Interviewer: The target is Tax1-binding protein 3, with this sequence: MALSLPSRLRLLQGTQTTHLLSIPTHPQLAFYLCQQRVEIHKLRQGENLILGFSIGGGIDQDPSQNPFSEDKTDKGIYVTRVSEGGPAEIAGLQIGDKIMQVNGWDMTMVTHDQARKRLTKRSEEVVRLLVTRQSLQKAVQQSMLS

The starting binder is an antibody Fv: VH: QVQLQESGPGLVKPSETLSLTCTVSGFSISDADWHWVRQAPGKGLEWLGVIFSDGDTKYNTPFTSRLTISVDTSKNQFSLKLSSVTAADTAVYYCARQYNTYFDHWGQGTLVTVSS VL: EIVLTQSPDFQSVTPKEKVTITCRASQSVSKYLHWYQQKPDQSPKLLIKHANELVSGIPSRFSGSGSGTDFTLTINSLEAEDAATYYCQQGYDPPSTFGQGTKLEIK

This is the structural model for those sequences.
């Protein structure tokens, strides 16, 4: 079910597209979410395909333990670590990115183990991620409140 | 070497359920996503749905109320059930393995005719 | 859903001639456009992946080009065995979709 539309579409230079989305429910603050497309070419090590990042979250996990989400009820999949020099870093993935899709398939309503399996299939050497990333406006707003 | 083989009845009566099985050899079914594609006589290829390596499914919109795809990992098989069939469901049915974003292995196809 | 439109629907060709088949996507699919050959009573066979990468075992007379929305399959010096129907398929966004097909016959 499509419940909302993005309030704004914005393109950035390069191979990635960022959408600026603001949906305030309070008069105090607005959050801006930037979408990025990240294409990771896995590194073959023997029979394993290496991505170079770690995830947290999933619908079966405690969302309050996610240090990267402002919404402490958000059960999405988040990047918790990016290996230096690895495929994910080369592709531009960042710690705290929320993974929305893998090769077009939804990742917002999956268990942690489902997310891992969708990312680590032996039959898939390239994954295209759609991620959302919180904007610098959040950091500025936080400093103004202190 | 990866091989896929469809099996099931070639004739199904209208209003009944079409049931097919794809047997996979040379590759673990848990390591890929598996698709069903059909082709009506003289027509093009029509994607029906997928079963993901984690057991989840996605179906093409016209089929969401009638289509079930399932997996039996112990037999290395996945299956299709299409309920309430009509003559419009007469087609060759293919199973296929997804590799990256393309279909690199296909079964040989099995013709299913819906007729009284 | 991304619609793929092939051109032409049908072509009758003389052996050893160059054949060009096009596939146009309703929105960008980047390089995630793949080509299949299907002979009568056979399953589809992958020819070209990622717009221009020839699959191992496919004759070098086949080639592909394009990115984004406009793609071309080329057969240089057509052989009699190339009489078949050709399909493009996008793997960029689900559901994965196919073009309507291009049938090649030998004169």
């Amino acid at each position: 079910m499509a419940l909302s539309l993005p309030s704004r579409l914005r393109l950035l230079q390069g191979t990635q597209t960022t959408h600026l989305l603001s949906i305030p429910t309070h008069p105090q603050l607005a959050f801006y979410l930037c979408q990025q497309r990240v294409e990771i070419h896995k590194l073959r090590q023997g029979e394993n395909l290496i991505l170079g990042f770690s995830i947290g979250g999933g619908i079966d996990q405690d969302p309050s333990q996610n240090p990267f989400s402002e919404d402490k009820t958000d059960k999405g999949i988040y990047v918790t670590r990016v290996s230096e020099g690895g495929p994910a870093e080369i592709a531009g993935l960042q710690i705290g990115d929320k993974i929305m899709q893998v090769n077009g398939w939804d990742m917002t309503m999956v268990t942690h183990d489902q997310a891992r399996k969708r990312l680590t299939k032996r039959s898939e050497e390239v994954v295209r991620l759609l991620v959302t990333r919180q904007s610098l406006q959040k950091a500025v707003q936080q400093s103004m409140l202190s | 070497q990866v091989q896929l083989q469809e099996s099931g009845p070639g004739l199904v009566k209208p209003s009944e359920t079409l049931s097919l099985t794809c047997t996979v050899s040379g590759f673990s079914i848990s390591d890929a996503d598996w698709h069903w594609v059909r082709q009506a006589p003289g027509k093009g290829l029509e994607w029906l749905g997928v079963i993901f390596s984690d057991g989840d499914t996605k179906y093409n919109t016209p089929f969401t109320s009638r289509l079930t795809i399932s997996v039996d990992t112990s037999k290395n098989q996945f299956s299709l059930k299409l309920s309430s069939v009509t003559a419009a469901d007469t087609a060759v049915y293919y199973c296929a393995r997804q590799y990256n974003t393309y279909f690199d292995h296909w079964g040989q196809g099995t013709l299913v005719t819906v007729s009284s | 859903e991304i619609v793929l439109t092939q051109s032409p629907d049908f072509q009758s060709v003389t052996p050893k001639e160059k054949v060009t088949i096009t596939c146009r996507a309703s929105q960008s699919v980047s390089k995630y456009l793949h080509w299949y050959q299907q002979k009568p009573d056979q399953s589809p066979k992958l020819l070209i992946k990622h717009a221009n990468e020839l699959v191992s075992g496919i004759p070098s007379r086949f080639s592909g080009s394009g990115s984004g929305t406009d793609f071309t399959l080329t057969i240089n010096s057509l052989e009699a065995e190339d009489a078949a129907t050709y399909y493009c398929q996008q793997g960029y966004d689900p559901p994965s979709t196919f073009g309507q097909g291009t049938k090649l016959e030998i004169k």

What site does it face?

Designer: Mostly the target loops N103 to W105 and K121 to E125, along with helix residues Q114, K117 and R118 and strand residues including E39, V126 and R128. Numbering is sequential along each chain. Binder residues are labelled heavy or light, and all others are the target's. Both the structures and the changes in binding are computed, not measured.

Interviewer: The starting design is our template. Heavy Y99 lies against S123 and E125 and hydrogen-bonds to E125. What does heavy Y99Q do?

Designer: It is predicted to weaken binding greatly, and no reliable bound arrangement emerges. Glutamine can form hydrogen bonds, but probably lacks the ring's reach and packing surface.

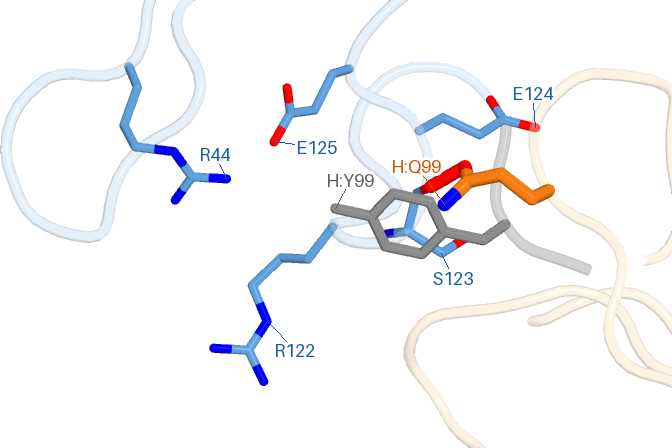
Heavy Y99Q is shown with the old side chain in gray, the new in orange, and target R44 and R122 to E125 in blue. The close-ups each come from a single predicted structure, whose polar contacts are dashed; the description keeps to bonds found in a majority of the models.

Interviewer: Heavy N100 pairs its backbone with that of S123 and hydrogen-bonds to the backbone of E125 and V126. What about heavy N100D?

Designer: This substitution is predicted to strengthen binding and joins the template. Aspartate keeps those bonds and adds packing against E124 and E125. A closer fit to the loop may outweigh the cost of bringing acids together.

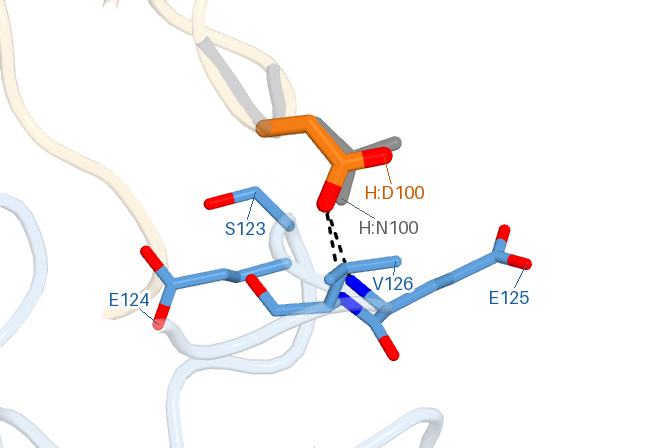
Heavy N100D is shown with target S123 to V126.

Interviewer: Light P94 rests on G104 and W105. How does light P94F fare?

Designer: Binding is predicted to weaken sharply. The complex cannot be placed with confidence, so contacts offer no explanation. Perhaps phenylalanine is too large, or proline's rigidity shapes the loop.

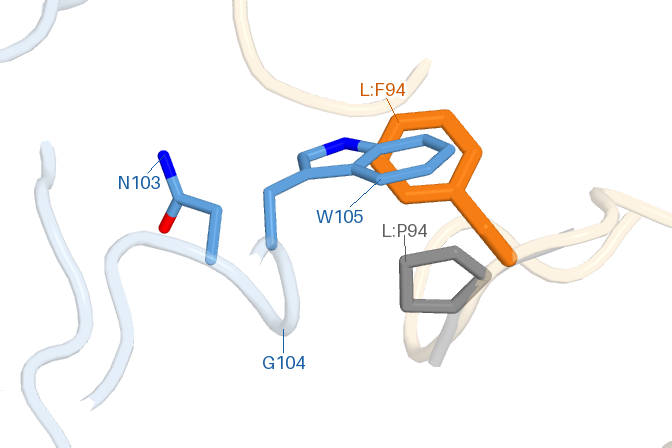
Light P94F is overlaid on the template's pose beside target N103, G104 and W105.

Interviewer: Heavy D100 holds the stretch from S123 to V126. What happens with heavy D100A?

Designer: Alanine is predicted to weaken binding severely, leaving no dependable pose. Its methyl group cannot accept hydrogen bonds from the target backbone, which probably removes an anchor.

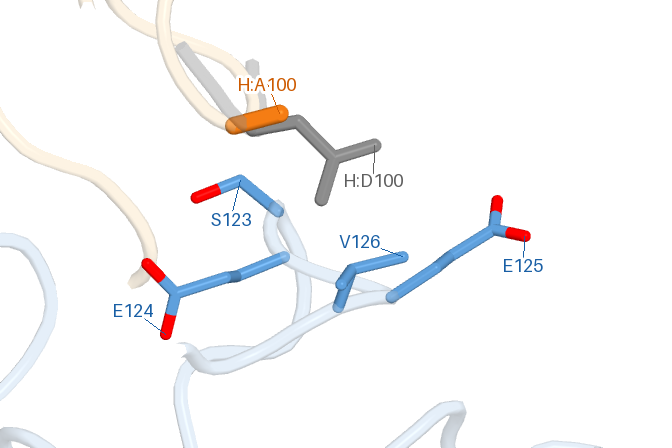
Heavy D100A is overlaid on the template's pose beside target S123 to V126.

Interviewer: Heavy V50, in CDR-H2, touches W105. And heavy V50L?

Designer: Leucine is predicted to strengthen binding, so it is carried forward. It still meets W105, while heavy F52 gains contact with R118 and heavy D100 comes near the like charge of E125. The longer hydrophobic side chain plausibly fills the space beside the tryptophan better.

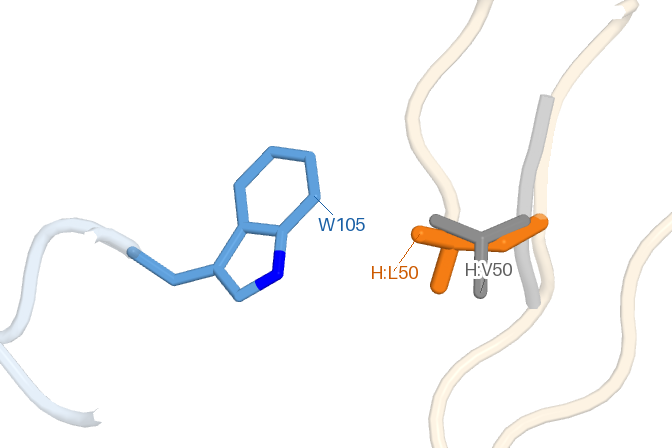
Heavy V50L is shown with target W105.

Interviewer: Heavy A32, in CDR-H1, only grazes K121 and S123. What comes of heavy A32H?

Designer: It is predicted to weaken binding, so alanine stays. Histidine merely brushes S123, heavy D31 loses its packing against R122 and a hydrogen bond to S123, and heavy D33 loses its packing against K121. The added bulk seems to dislodge both neighbours.

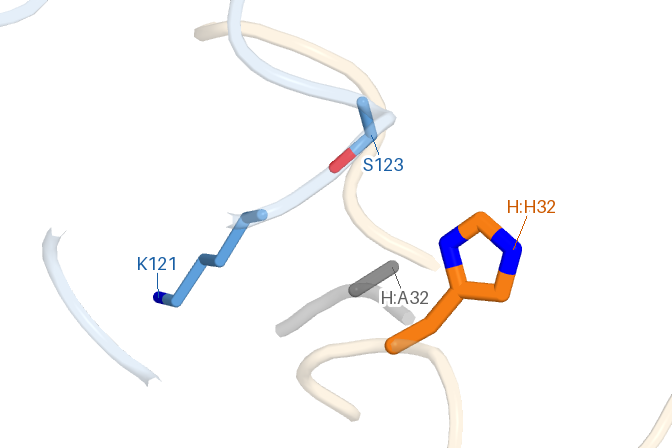
Heavy A32H is shown with target K121 and S123.

Interviewer: Light G91, in CDR-L3, hydrogen-bonds through its backbone to R128. What does light G91Q give?

Designer: Binding is predicted to strengthen, and this variant becomes the template. Glutamine makes only glancing contact with N103, W105 and R128, and the backbone bond is no longer seen, so the contacts do not readily explain the gain.

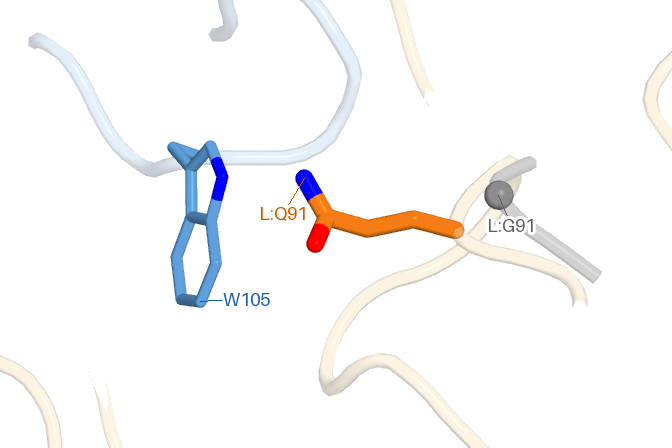
Light G91Q is shown with target W105.

Interviewer: On this template, heavy A32 still just reaches K121 and S123. How does heavy A32H behave here?

Designer: Again it is predicted to weaken binding. Histidine now packs against S123, but heavy D31 loses its salt bridge to R122 and its backbone pairing with S123. Heavy D33 stops packing against K121 and approaches the acidic E124. One new contact apparently cannot repay the disturbance around it.

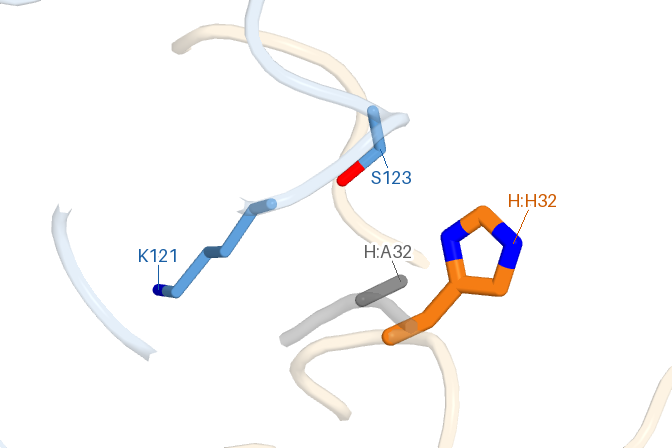
Heavy A32H appears beside target K121 and S123.

Interviewer: Heavy K58 leans on W105. What about heavy K58R?

Designer: Predicted binding is essentially unchanged, and the template keeps lysine. Arginine also meets W105, but sits near the positive R118. Either long side chain seems able to supply the packing.

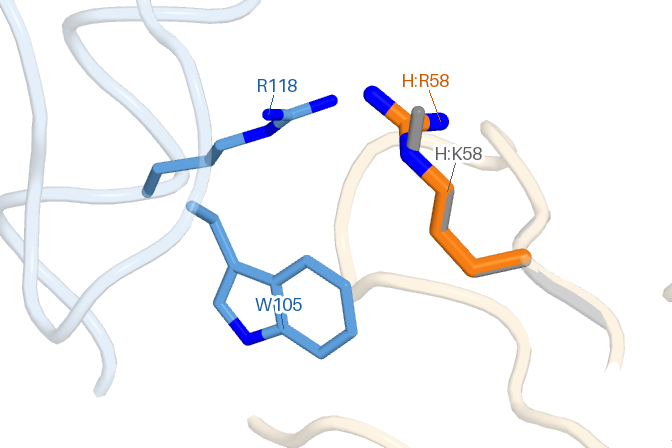
Heavy K58R is shown with target W105 and R118.

Interviewer: Heavy F52 sits against W105 and R118. What is the effect of heavy F52W?

Designer: Tryptophan is predicted to weaken binding greatly. It contacts K117 and K121 instead, while heavy S53 loses its packing with K121, and heavy D54 with Q114 and K117. The larger ring probably cannot fit the original space and displaces CDR-H2.

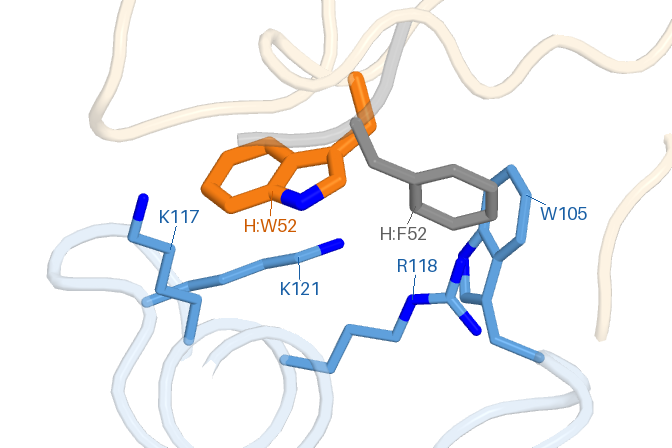
Heavy F52W is shown with target W105, K117, R118 and K121.

Interviewer: And heavy F52Y, at that same contact with W105 and R118?

Designer: Binding is predicted to weaken greatly here too, although tyrosine keeps both partners. The contacts do not account for this. One possibility is that the hydroxyl is buried without a hydrogen-bond partner.

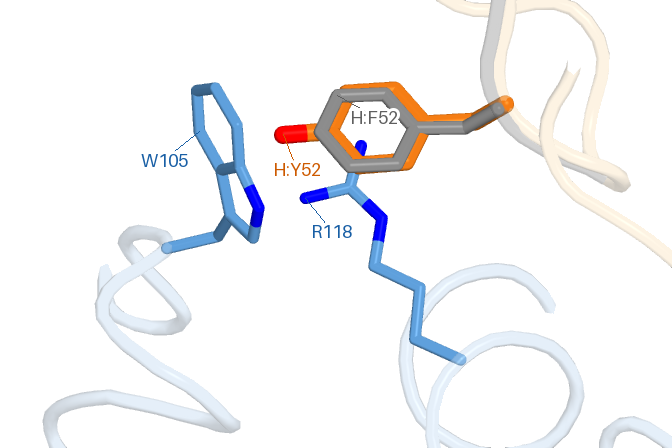
Heavy F52Y is shown with target W105 and R118.

Interviewer: Light Y32, in CDR-L1, hydrogen-bonds to E39 and lies along R128. How does the light Y32S trial go?

Designer: Serine is predicted to weaken binding and makes no lasting contact with the target. It retains a hydroxyl, but is probably too short to reach E39, and it has no ring to lay against the arginine.

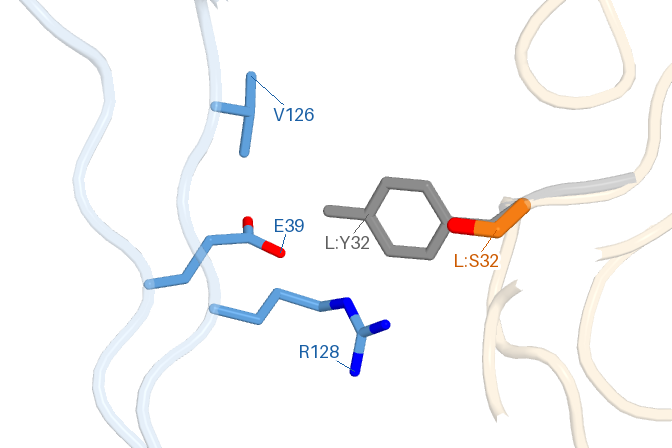
Light Y32S is shown with target E39, V126 and R128.

Interviewer: Heavy D54 meets the helix at Q114 and K117 and forms a salt bridge with R118. What does heavy D54W do?

Designer: It is predicted to weaken binding severely. Tryptophan touches all these residues but cannot pair charges. Heavy D56 also loses its salt bridge to R118, heavy F52 its packing there, and heavy D31 its backbone pairing with S123. Lost charge and added bulk probably both contribute.

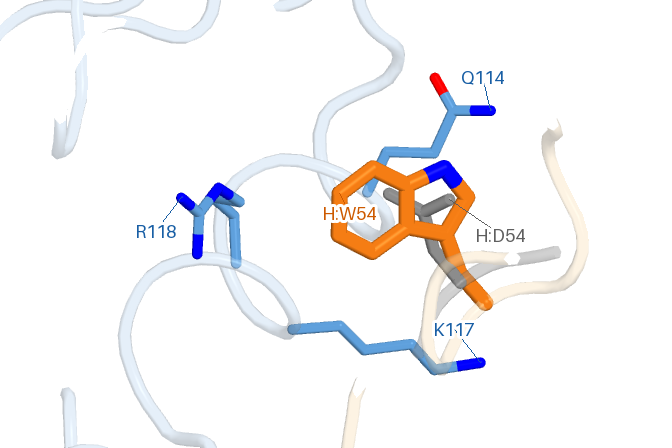
Heavy D54W is shown with target Q114, K117 and R118.

Interviewer: What if heavy D54Q replaces that same partner of R118?

Designer: Glutamine is predicted to weaken binding, though less than tryptophan. Packing against Q114 and K117 survives, but the salt bridge goes, as does the backbone pairing of heavy D31 with S123. Together, the two trials suggest that this basic helix favors a small acid.

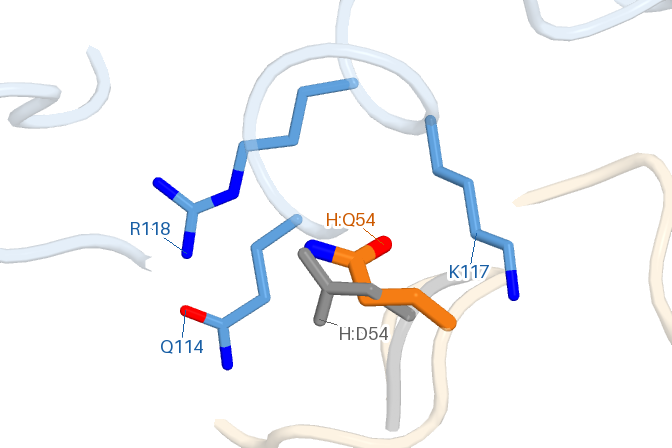
Heavy D54Q is shown with target Q114, K117 and R118.

Interviewer: Heavy D100 still bonds to the backbone of S123, E125 and V126. How about heavy D100S?

Designer: Binding is predicted to weaken sharply, with no trustworthy placement of the antibody. A short hydroxyl side chain presumably cannot span the backbone groups that a carboxylate reaches.

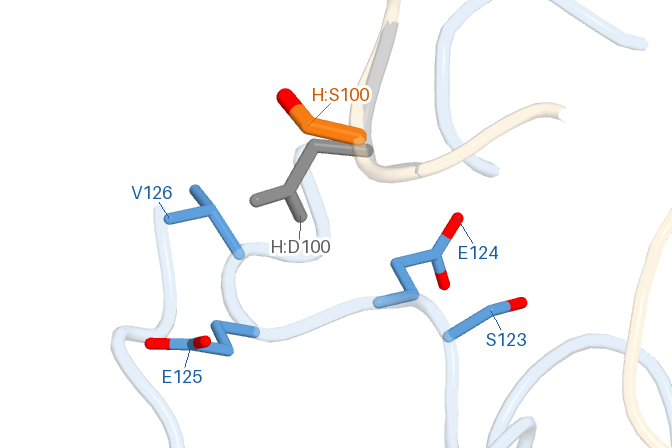
Heavy D100S is overlaid on the template's pose beside target S123 to V126.

Interviewer: That aspartate also packs against E124 and E125. What follows from heavy D100Y?

Designer: Tyrosine is likewise predicted to weaken binding greatly, and the pose is uncertain. With both smaller and larger replacements faring badly, the position seems to need the shape and hydrogen-bond acceptor that aspartate and asparagine share.

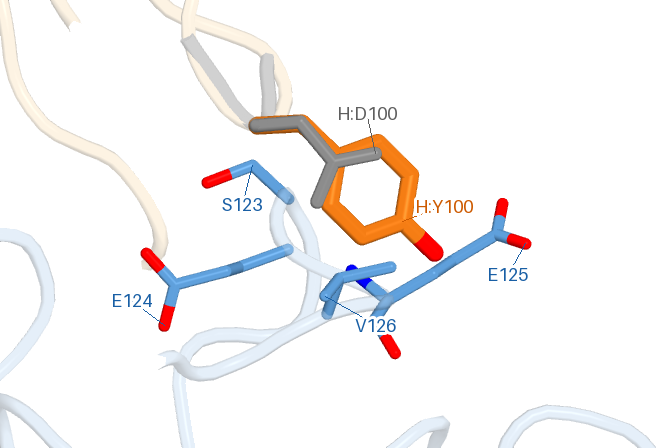
Heavy D100Y is overlaid on the template's pose beside target S123 to V126.

Interviewer: In the current template, heavy Y99 hydrogen-bonds to R44 and E125 and rests against S123 and E125. What does heavy Y99L give?

Designer: Leucine is predicted to weaken binding by a wide margin, and keeps only the S123 contact. Heavy D31 loses its backbone pairing with S123, heavy S53 its packing with K121, and heavy D100 its packing with E124. Since neither glutamine nor leucine serves, the ring and hydroxyl probably work together.

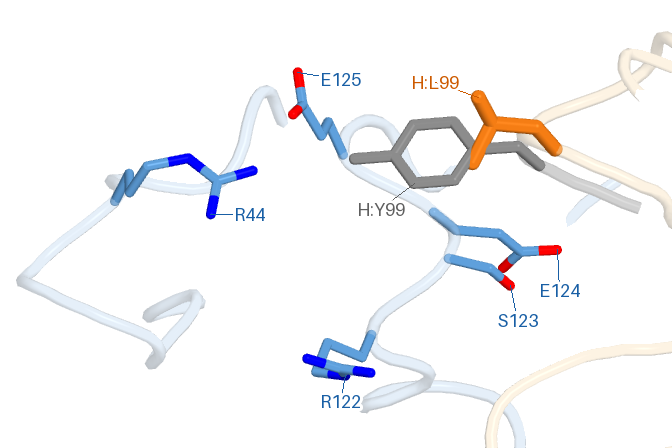
Heavy Y99L is shown with target R44 and R122 to E125.

Interviewer: Which design ranks highest overall?

Designer: Heavy N100D + heavy V50L + light G91Q, a combination predicted to strengthen binding greatly over the start, with a confidently modelled interface. Its sequence is: VH: QVQLQESGPGLVKPSETLSLTCTVSGFSISDADWHWVRQAPGKGLEWLGLIFSDGDTKYNTPFTSRLTISVDTSKNQFSLKLSSVTAADTAVYYCARQYDTYFDHWGQGTLVTVSS VL: EIVLTQSPDFQSVTPKEKVTITCRASQSVSKYLHWYQQKPDQSPKLLIKHANELVSGIPSRFSGSGSGTDFTLTINSLEAEDAATYYCQQQYDPPSTFGQGTKLEIK

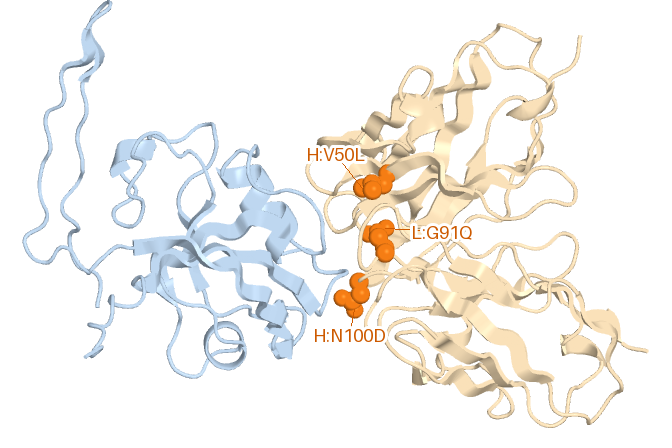
The whole final complex is shown with the target in pale blue, the binder in pale orange, and side chains that differ from the start as orange spheres.

Interviewer: What does this target want from a binder?

Designer: Along S123 to V126, the predictions favor aspartate at heavy 100 to bond with the backbone, and tyrosine at heavy 99 to pack and reach R44 and E125. Around W105 they favor closely fitted hydrophobic side chains: leucine at heavy 50, phenylalanine at heavy 52 and proline at light 94. Glutamine is preferred to glycine at light 91 for unclear reasons, and heavy 58 accepts lysine or arginine.

The target's basic residues are largely met by acids, with heavy D54 and heavy D56 at R118, heavy D33 at K121 and heavy D31 at R122, though only heavy 54 is varied here. Tyrosine at light 32 links E39 and R128.

The predictions argue against adding bulk at heavy 32, heavy 52 or light 94, removing the charge at heavy 54, shortening either contact tyrosine, or departing from an aspartate-like shape at heavy 100.